A binder for this site on 2,3-bisphosphoglycerate-dependent phosphoglycerate mutase has to deal with mixed chemistry. Arginines and glutamates share the surface with nonpolar side chains and a loop containing proline and glycine. Covering that surface means displacing water, which tends to pay off over hydrocarbon and to cost energy over charged groups.

The target sequence is MTRIVLVRHGRTAWNVERRVQGSSDIPLDDTGRAQAATAGALLAEAVAGGAGWDAVHASPLSRAFETASIIAEHLALGGAPTAGPLPEPALAERRYGLAEGLTHSEIEARFPDGDVPGRETVESVTERAGAALLRLAERHPGGSIIAVSHGGVIAALARSLDATLLGRPGPMIENGSAHTFGVVDGELSLLRFGGVADLAGVADLDPARRG

The starting design, a 94-residue helical minibinder, is GVRSMIELWREISFPSREGFEPTLEEIIEILEIRRERAREKGDEEMAELYEELIEILEAVLEDYRRLGEAGFENERRMAVRALADFMARLQRRL

The two are predicted to dock like this:
């Protein structure tokens, strides 16, 4: 089994303002960098005394790539340097087209029929991100990988793999949170929503309690 | 419908602590818009469902403002439950 831990990037100003970011390249704020450092410390601890992490990948959007860079620095400081961060364009956030920069209430008011020009479908996000995780697993058979992505991508993947998430108000995908996926024989599965799981000798930590 | 609400909830992340109040305010605002649209279309059953959820969430917001940080975990749980119960009621209308 290859294990892939998806991390949501740290906080940005648009997260604070509750504005949809999509392909807009909004940088981390100071809290976002602290969240990335906390995630890095948790991930370093998660593999302490084990095989370690084989690679760090990230969406090319600067908020995700900087989060991944900070994580990689913490892994190296913990004595477990990894390959990366390596860019993964297929893990970029859902494109929001004309909704980018709007709040959800502004989107509701401006697009009452839900028809937002240029917004990517959830199916498209799920397909490209799922395929990316399968390709990463092929490159690291039996390995453990960190990939930094976005709330929209993590939500789409998690819901496609766990029907119990469909009836909930938006999943609790906090900035800097980690979610564990597995790949066995080319099949993707969700191992843990909201944590690092299935690593030998690792405590099942709640990232929100460390932030 | 049910699918439209699921899509809405996919886009709104309930924050841990810092953004709870403004997120709840935004959810209420969206529900008010949807209630008025249901009324304009003559769908009084849907308008009533939206109104019931709005009233519950306004009570949660009022209690959070009174209790502050000490009430956060309980009021957040109340809001999530209210939204989940609303989704279940929408499904039963199908």
């Amino acid at each position: 089994m290859t294990r892939i831990v998806l991390v949501r990037h740290g906080r940005t100003a648009w997260n604070v303002e509750r504005r949809v970011q999509g392909s807009s390249d909004i940088p981390l704020d100071d809290t976002g960098r602290a969240q990335a450092a906390t995630a890095g410390a948790l991930l370093a601890e998660a593999v302490a005394g084990g095989a370690g992490w084989d690679a760090v990948h990230a969406s090319p959007l600067s908020r995700a790539f900087e989060t991944a860079s900070i994580i990689a620095e913490h892994l190296a400081l913990g004595g477990a340097p990894t390959a990366g961060p390596l860019p993964e364009p297929a893990l970029a956030e859902r494109r929001y087209g004309l909704a980018e920069g709007l709040t959800h209430s502004e989107i509701e008011a401006r697009f009452p029929d839900g028809d937002v020009p240029g917004r990517e479908t959830v199916e498209s996000v799920t397909e490209r991100a799922g395929a990316a995780l399968l390709r990463l697993a092929e490159r690291h058979p039996g390995g453990s990988i960190i990939a930094v992505s976005h709330g929209g991508v993590i939500a789409a993947l998690a819901r496609s793999l766990d029907a119990t998430l469909l009836g909930r108000p938006g999943p609790m995908i906090e900035n800097g949170s980690a979610h564990t996926f597995g790949v066995v024989d080319g099949e993707l599965s969700l191992l843990r929503f909201g944590g690092v799981a299935d690593l030998a000798g690792v405590a099942d930590l709640d990232p929100a309690r460390r932030g | 419908g049910v699918r439209s609400m699921i899509e809405l909830w996919r886009e709104i992340s309930f924050p841990s602590r810092e953004g709870f109040e403004p997120t709840l305010e935004e959810i209420i605002e969206i529900l008010e818009i949807r209630r008025e649209r249901a009324r304009e279309k003559g769908d009084e059953e849907m308008a009533e469902l939206y109104e019931e959820l709005i009233e519950i969430l306004e009570a949660v917001l009022e209690d959070y403002r009174r209790l502050g940080e000490a009430g956060f975990e309980n009021e957040r749980r109340m809001a999530v439950r209210a939204l989940a119960d609303f989704m279940a009621r929408l499904q039963r209308r199908l």

All structures and binding outcomes here come from a structure prediction model, and none from an assay. Each candidate is compared with the baseline, meaning the best design up to that point.

The first candidate, Phe14Gln, is predicted to destabilize the complex severely. Phe14, in binder helix 1, only brushes target Gly170 and Met172, yet with glutamine the binder has no reliable bound position. Such light contacts don't explain the loss, though the ring may help hold the binder's own shape.

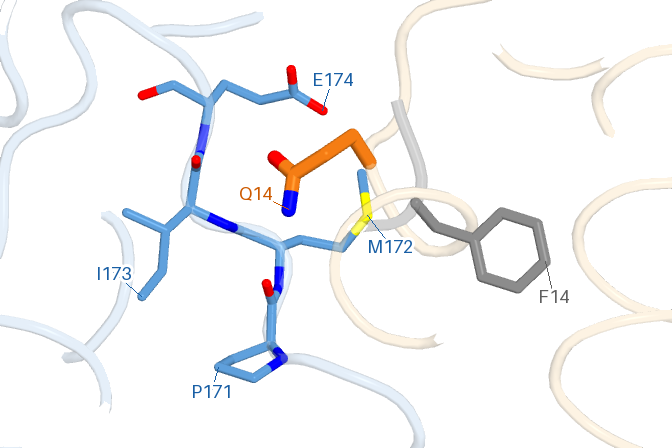
Phe14Gln overlaid on the baseline pose near target Pro171, Met172, Ile173 and Glu174, with the old side chain gray, the new one orange and target residues blue. Dashes in these pictures mark polar contacts in a single prediction; the text counts only contacts that most of the models share.

With Glu11Arg, predicted affinity falls sharply. This helix 1 glutamate forms a salt bridge with target Arg94 and rests against target Tyr96. The mutant can't be placed with confidence, but a likely problem is that a positive charge would now face Arg94.

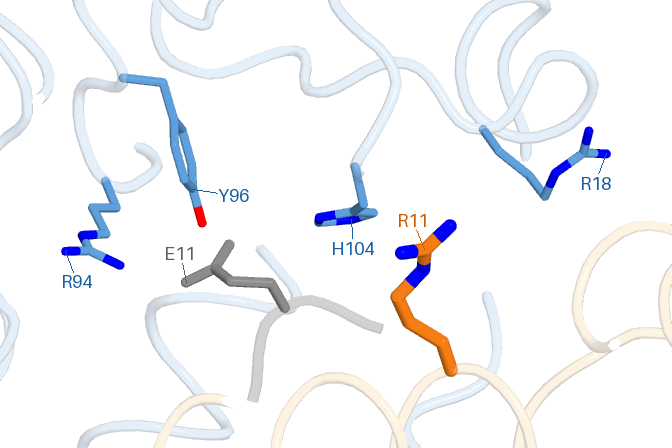
Glu11Arg overlaid on the baseline pose, with target Arg18, Arg94, Tyr96 and His104.

Combining Trp9Phe, Ile12Asn and Phe14Arg gives a predicted loss. In the baseline, Trp9 lies against target Pro169 and shares a backbone hydrogen bond with target Gly170, while Ile12 meets target His104. All three mutations reduce the nonpolar surface of helix 1, which may be the cause, but the new binding mode is uncertain and none can be singled out.

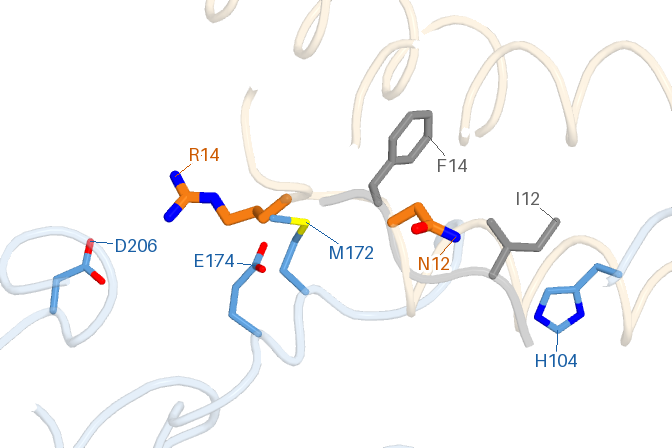
Ile12Asn and Phe14Arg superimposed on the baseline pose, near target His104, Met172 and Glu174.

Phe14Tyr produces a large predicted loss. Tyrosine retains the ring that grazes target Gly170 and Met172 and adds only a hydroxyl, but no convincing complex emerges. Glutamine, arginine and tyrosine all bring polar groups, so position 14 may need a wholly nonpolar side chain.

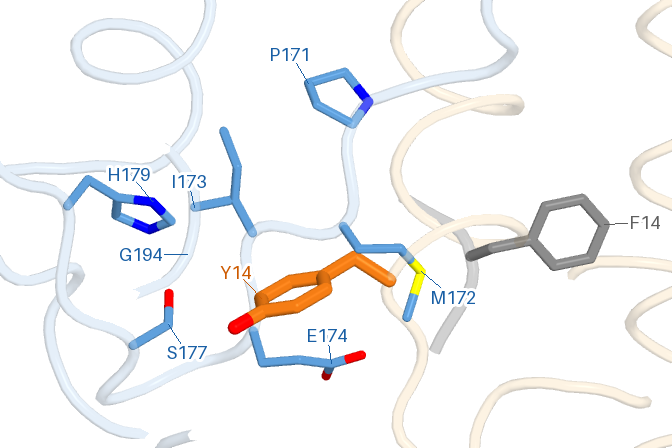
Phe14Tyr laid over the baseline pose, with target residues including Pro171, Met172, Ile173 and Glu174.

Predicted affinity drops steeply with Glu26Asn. From helix 2, Glu26 makes a salt bridge to target Arg18 and hydrogen bonds to target Thr103, Ser105 and the backbone of His104 and Ser105. Asparagine is shorter and neutral, so it probably can't sustain that network, and the mutant's placement is unresolved.

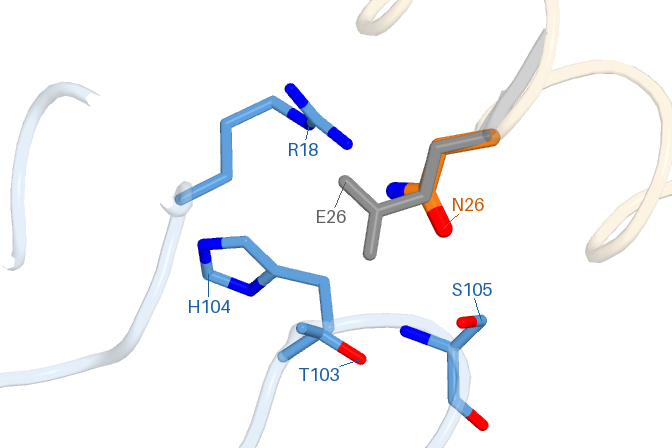
Glu26Asn overlaid on the baseline pose, beside target Arg18, Thr103, His104 and Ser105.

Arg37Glu is predicted to destabilize the complex strongly. Arg37, further along helix 2, pairs with the charge of target Glu108, hydrogen bonds to its backbone and leans on target Pro112. There is no dependable structure for the mutant, but two facing carboxylates would be expected to repel.

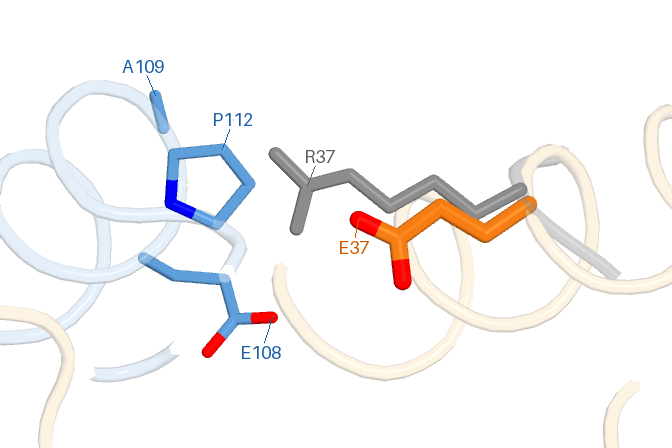
Arg37Glu superimposed on the baseline pose, with target Glu108, Ala109 and Pro112.

For Pro15Ile, the result is a large predicted loss. Pro15 sits in the loop after helix 1 and hardly reaches target Met172, and the isoleucine version has no well-defined binding mode. The contact explains little, so proline's restriction of the backbone may be what matters.

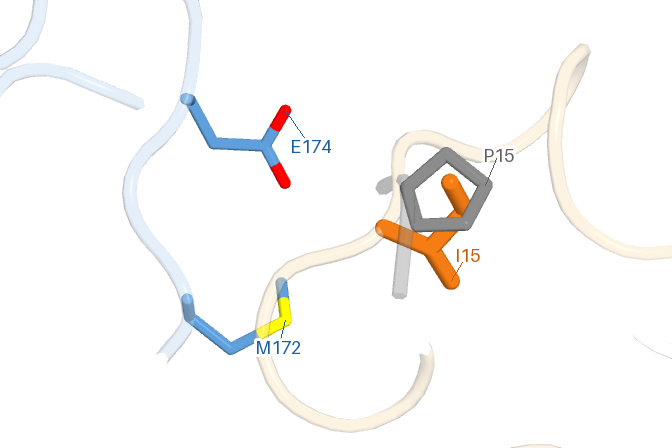
Pro15Ile laid over the baseline pose, near target Met172 and Glu174.

Arg10Met, Gly19Gln and Ile33Leu together raise predicted affinity sharply, and all three enter the baseline. Arg10 in helix 1 sits close to the like charge of target Arg159, whereas methionine is neutral and lightly touches target Ala155. In helix 2, Gln19 reaches target Arg18 where glycine has no lasting contact, and Leu33 keeps the contact with target Glu108 and adds Ala109. The binder also shifts, bringing its Trp9 onto target Leu166. Relief of repulsion and extra packing are both plausible, but their shares can't be separated.

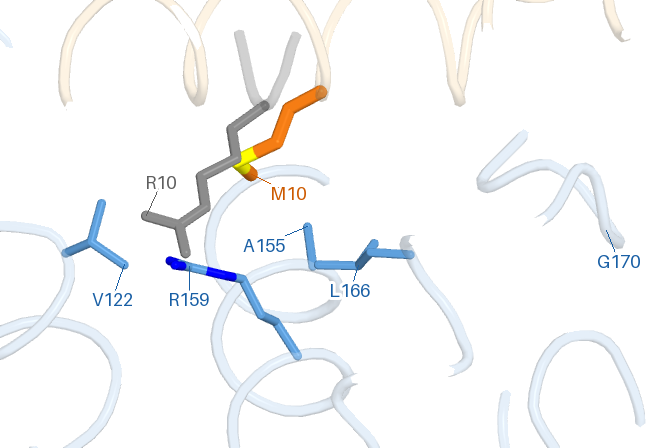
Arg10Met among target Val122, Ala155, Arg159, Leu166 and Gly170.

Glu18Ser leaves predicted affinity about level, so the baseline keeps Glu18. Serine gives up a salt bridge from helix 2 to target Arg11. As the binder repositions, its Leu8 meets target His104 and its Gln19 hydrogen bonds to the backbone of target Val16. Either the bridge is worth little or the new contacts make up for it.

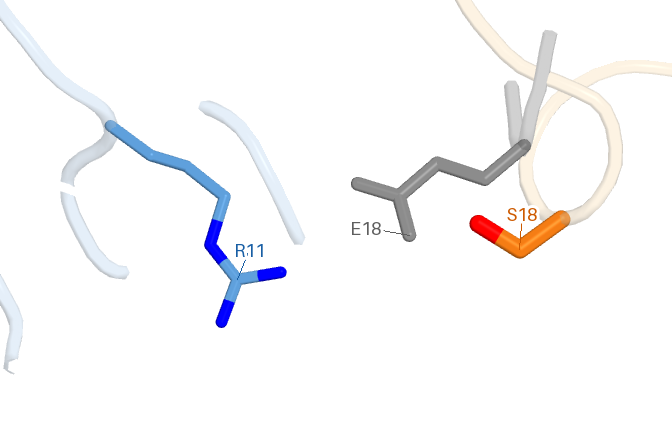
Glu18Ser beside target Arg11.

Met78Pro is predicted to stabilize the complex greatly and is carried forward. Neither residue at this helix 5 position makes sustained contact with the target, so the effect is presumably indirect, perhaps through proline reshaping the nearby backbone. In the shifted complex, binder Met10 packs against target Val122 and Arg159 and hydrogen bonds to Arg159 through its own backbone, while binder Glu26 loses its bond to target Thr103.

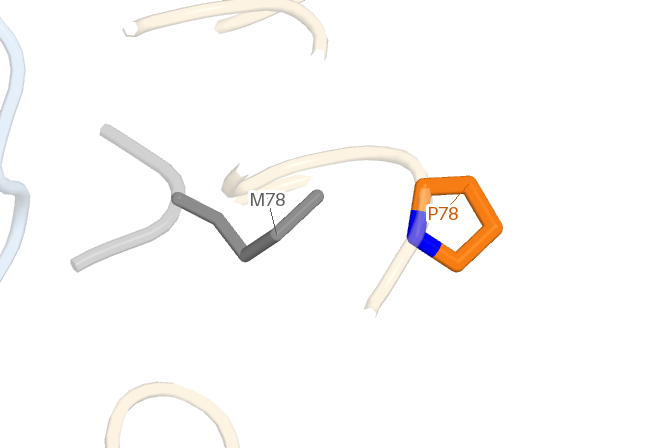
Met78Pro with the old binder laid onto the new pose and no target residue near enough to draw.

The combination of Glu26Gln, Arg34Gln and Ala84Pro brings a large predicted loss. Gln26 retains a hydrogen bond to target Ser105 but loses the backbone bonds and the salt bridge to target Arg18. Gln34, also in helix 2, trades a salt bridge with target Glu108 for a hydrogen bond. Pro84 packs more closely against target Gly167 than alanine does, but could distort helix 5. Any of these might contribute, and the result agrees with Glu26Asn in suggesting that position 26 needs its charge.

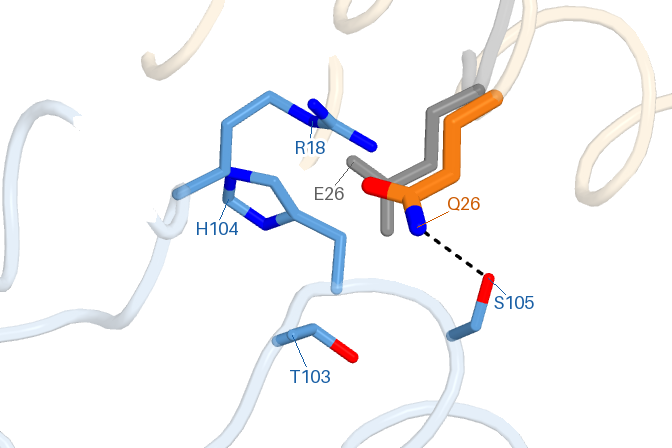
Glu26Gln with target Arg18, Thr103, His104 and Ser105.

With Glu11Lys, Pro22Tyr and Ile30Pro, predicted affinity falls a long way. In the baseline, Glu11 bridges to target Arg94 and Arg119, Pro22 rests on target Arg18, and Ile30 covers target His104, Ser105 and Glu108. The mutant's docking is uncertain. Lysine may be repelled by the arginines, tyrosine may crowd its site, and proline at 30 may disrupt helix 2.

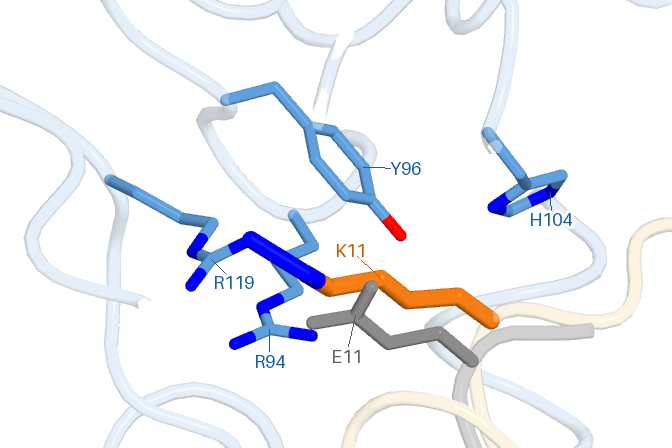
Glu11Lys near target Arg94, Tyr96, His104 and Arg119.

A candidate carrying Ile12Met, Arg17Glu and Thr23Val is essentially unchanged in predicted affinity and isn't adopted. Met12 touches target His104 just as isoleucine does. In helix 2, Glu17 loses arginine's salt bridge to target Glu174 and lies against target Pro171, while Val23, like threonine, only skims target Arg18. The level result could conceal opposing effects.

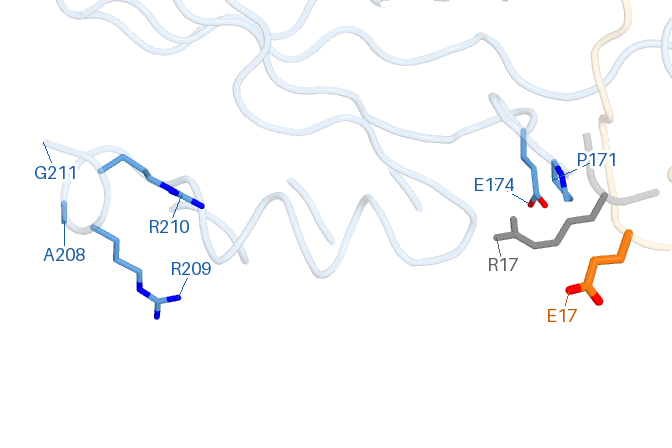
Arg17Glu with target Pro171, Glu174, Arg209 and Arg210.

Thr23Val alone gives a large predicted loss. Valine packs against target Arg18 but has no hydroxyl to offer its charged end. Elsewhere, binder Trp9 loses contact with target Leu166, and binder Phe14 with target Leu165. This suggests that Ile12Met, Arg17Glu or both offset the valine in the previous candidate, though the contacts don't show how.

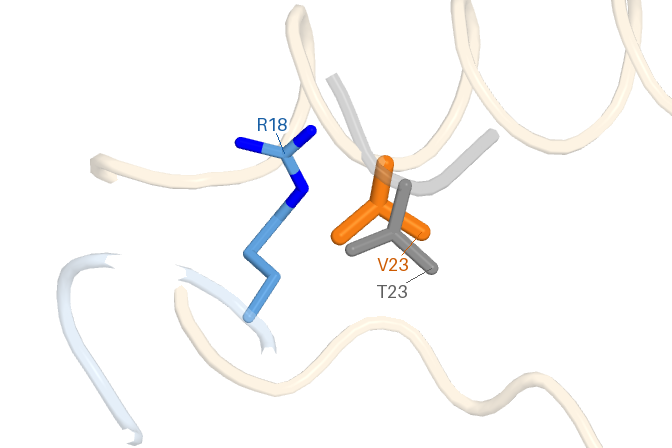
Thr23Val beside target Arg18.

Gly71Leu yields a predicted gain and joins the baseline. Glycine here has no regular target contact, and leucine only grazes target Pro169, so the benefit may come from steadying helix 4, since leucine favors helices more than glycine does. The charge pairs of helix 1 also change. Binder Arg3 bridges to target Glu123 and binder Glu7 to target Arg94, while Glu11 loses its salt bridges.

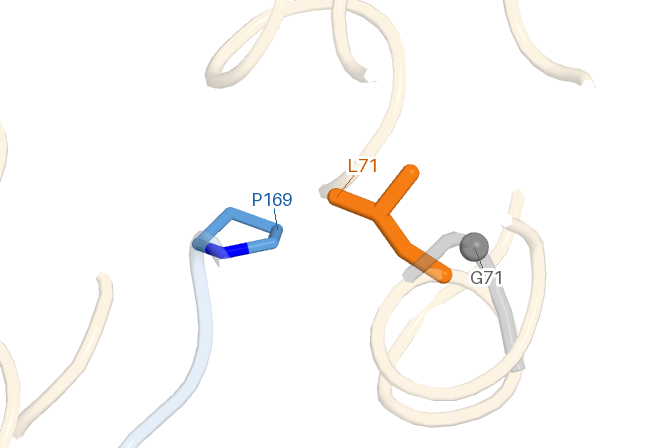
Gly71Leu next to target Pro169.

Together, Gln19Gly, Thr23Ile and Leu71Gly are predicted to destabilize the complex markedly. Gly19 gives up hydrogen bonds to the backbone of target Asn15 and Val16, along with packing against target Arg18. Thr23 hydrogen bonds to that arginine in this baseline, whereas isoleucine can only lean on it. Leu71Gly undoes the preceding mutation, and the binder shifts. Each could plausibly account for part of the loss.

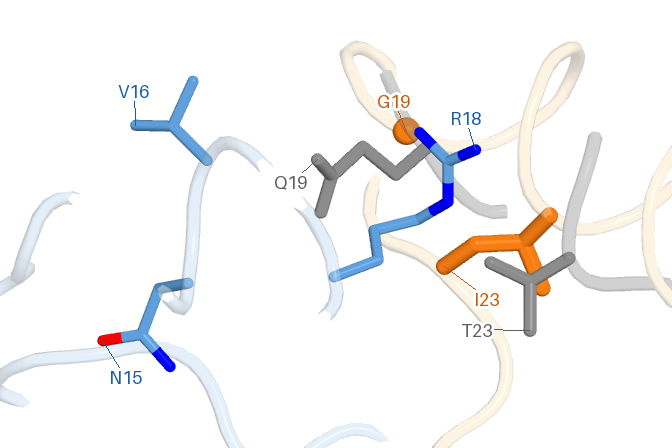
Gln19Gly and Thr23Ile with target Asn15, Val16 and Arg18.

The best design overall carries Arg10Met, Gly19Gln, Ile33Leu, Gly71Leu and Met78Pro. Its interface is confidently modelled, and its predicted affinity is far above that of the start.

Its sequence is GVRSMIELWMEISFPSREQFEPTLEEIIEILELRRERAREKGDEEMAELYEELIEILEAVLEDYRRLGEALFENERRPAVRALADFMARLQRRL

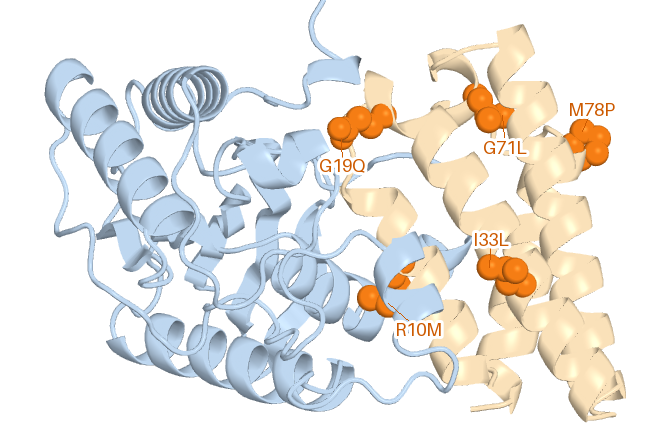
The final complex, with the target pale blue, the binder pale orange and side chains that differ from the start as orange spheres.

For this target, the predictions favor a helix 2 that matches the local charges: glutamate at 26 for target Arg18 and Ser105, and arginine at 37, supported by Arg34, for target Glu108. They also favor hydrogen-bonding side chains at 19 and 23, around target Asn15, Val16 and Arg18. Helix 1 supplies nonpolar packing, with Trp9 against target Leu166 and Pro169, an uncharged Met10 beside target Arg159, and Phe14, which ends up against target Gly151, Gly152 and Ala155. Binder Phe20 and Phe72 cover the target loop from Pro169 to Pro171, although neither is tested by mutation.

The predictions argue against a positive charge at binder position 11, a negative one at 37, a neutral amide at 26, polar groups at 14 and a lone swap to valine at 23. They favor keeping Pro15, Leu71 and Pro78, which make little or no target contact and probably help by shaping the binder itself.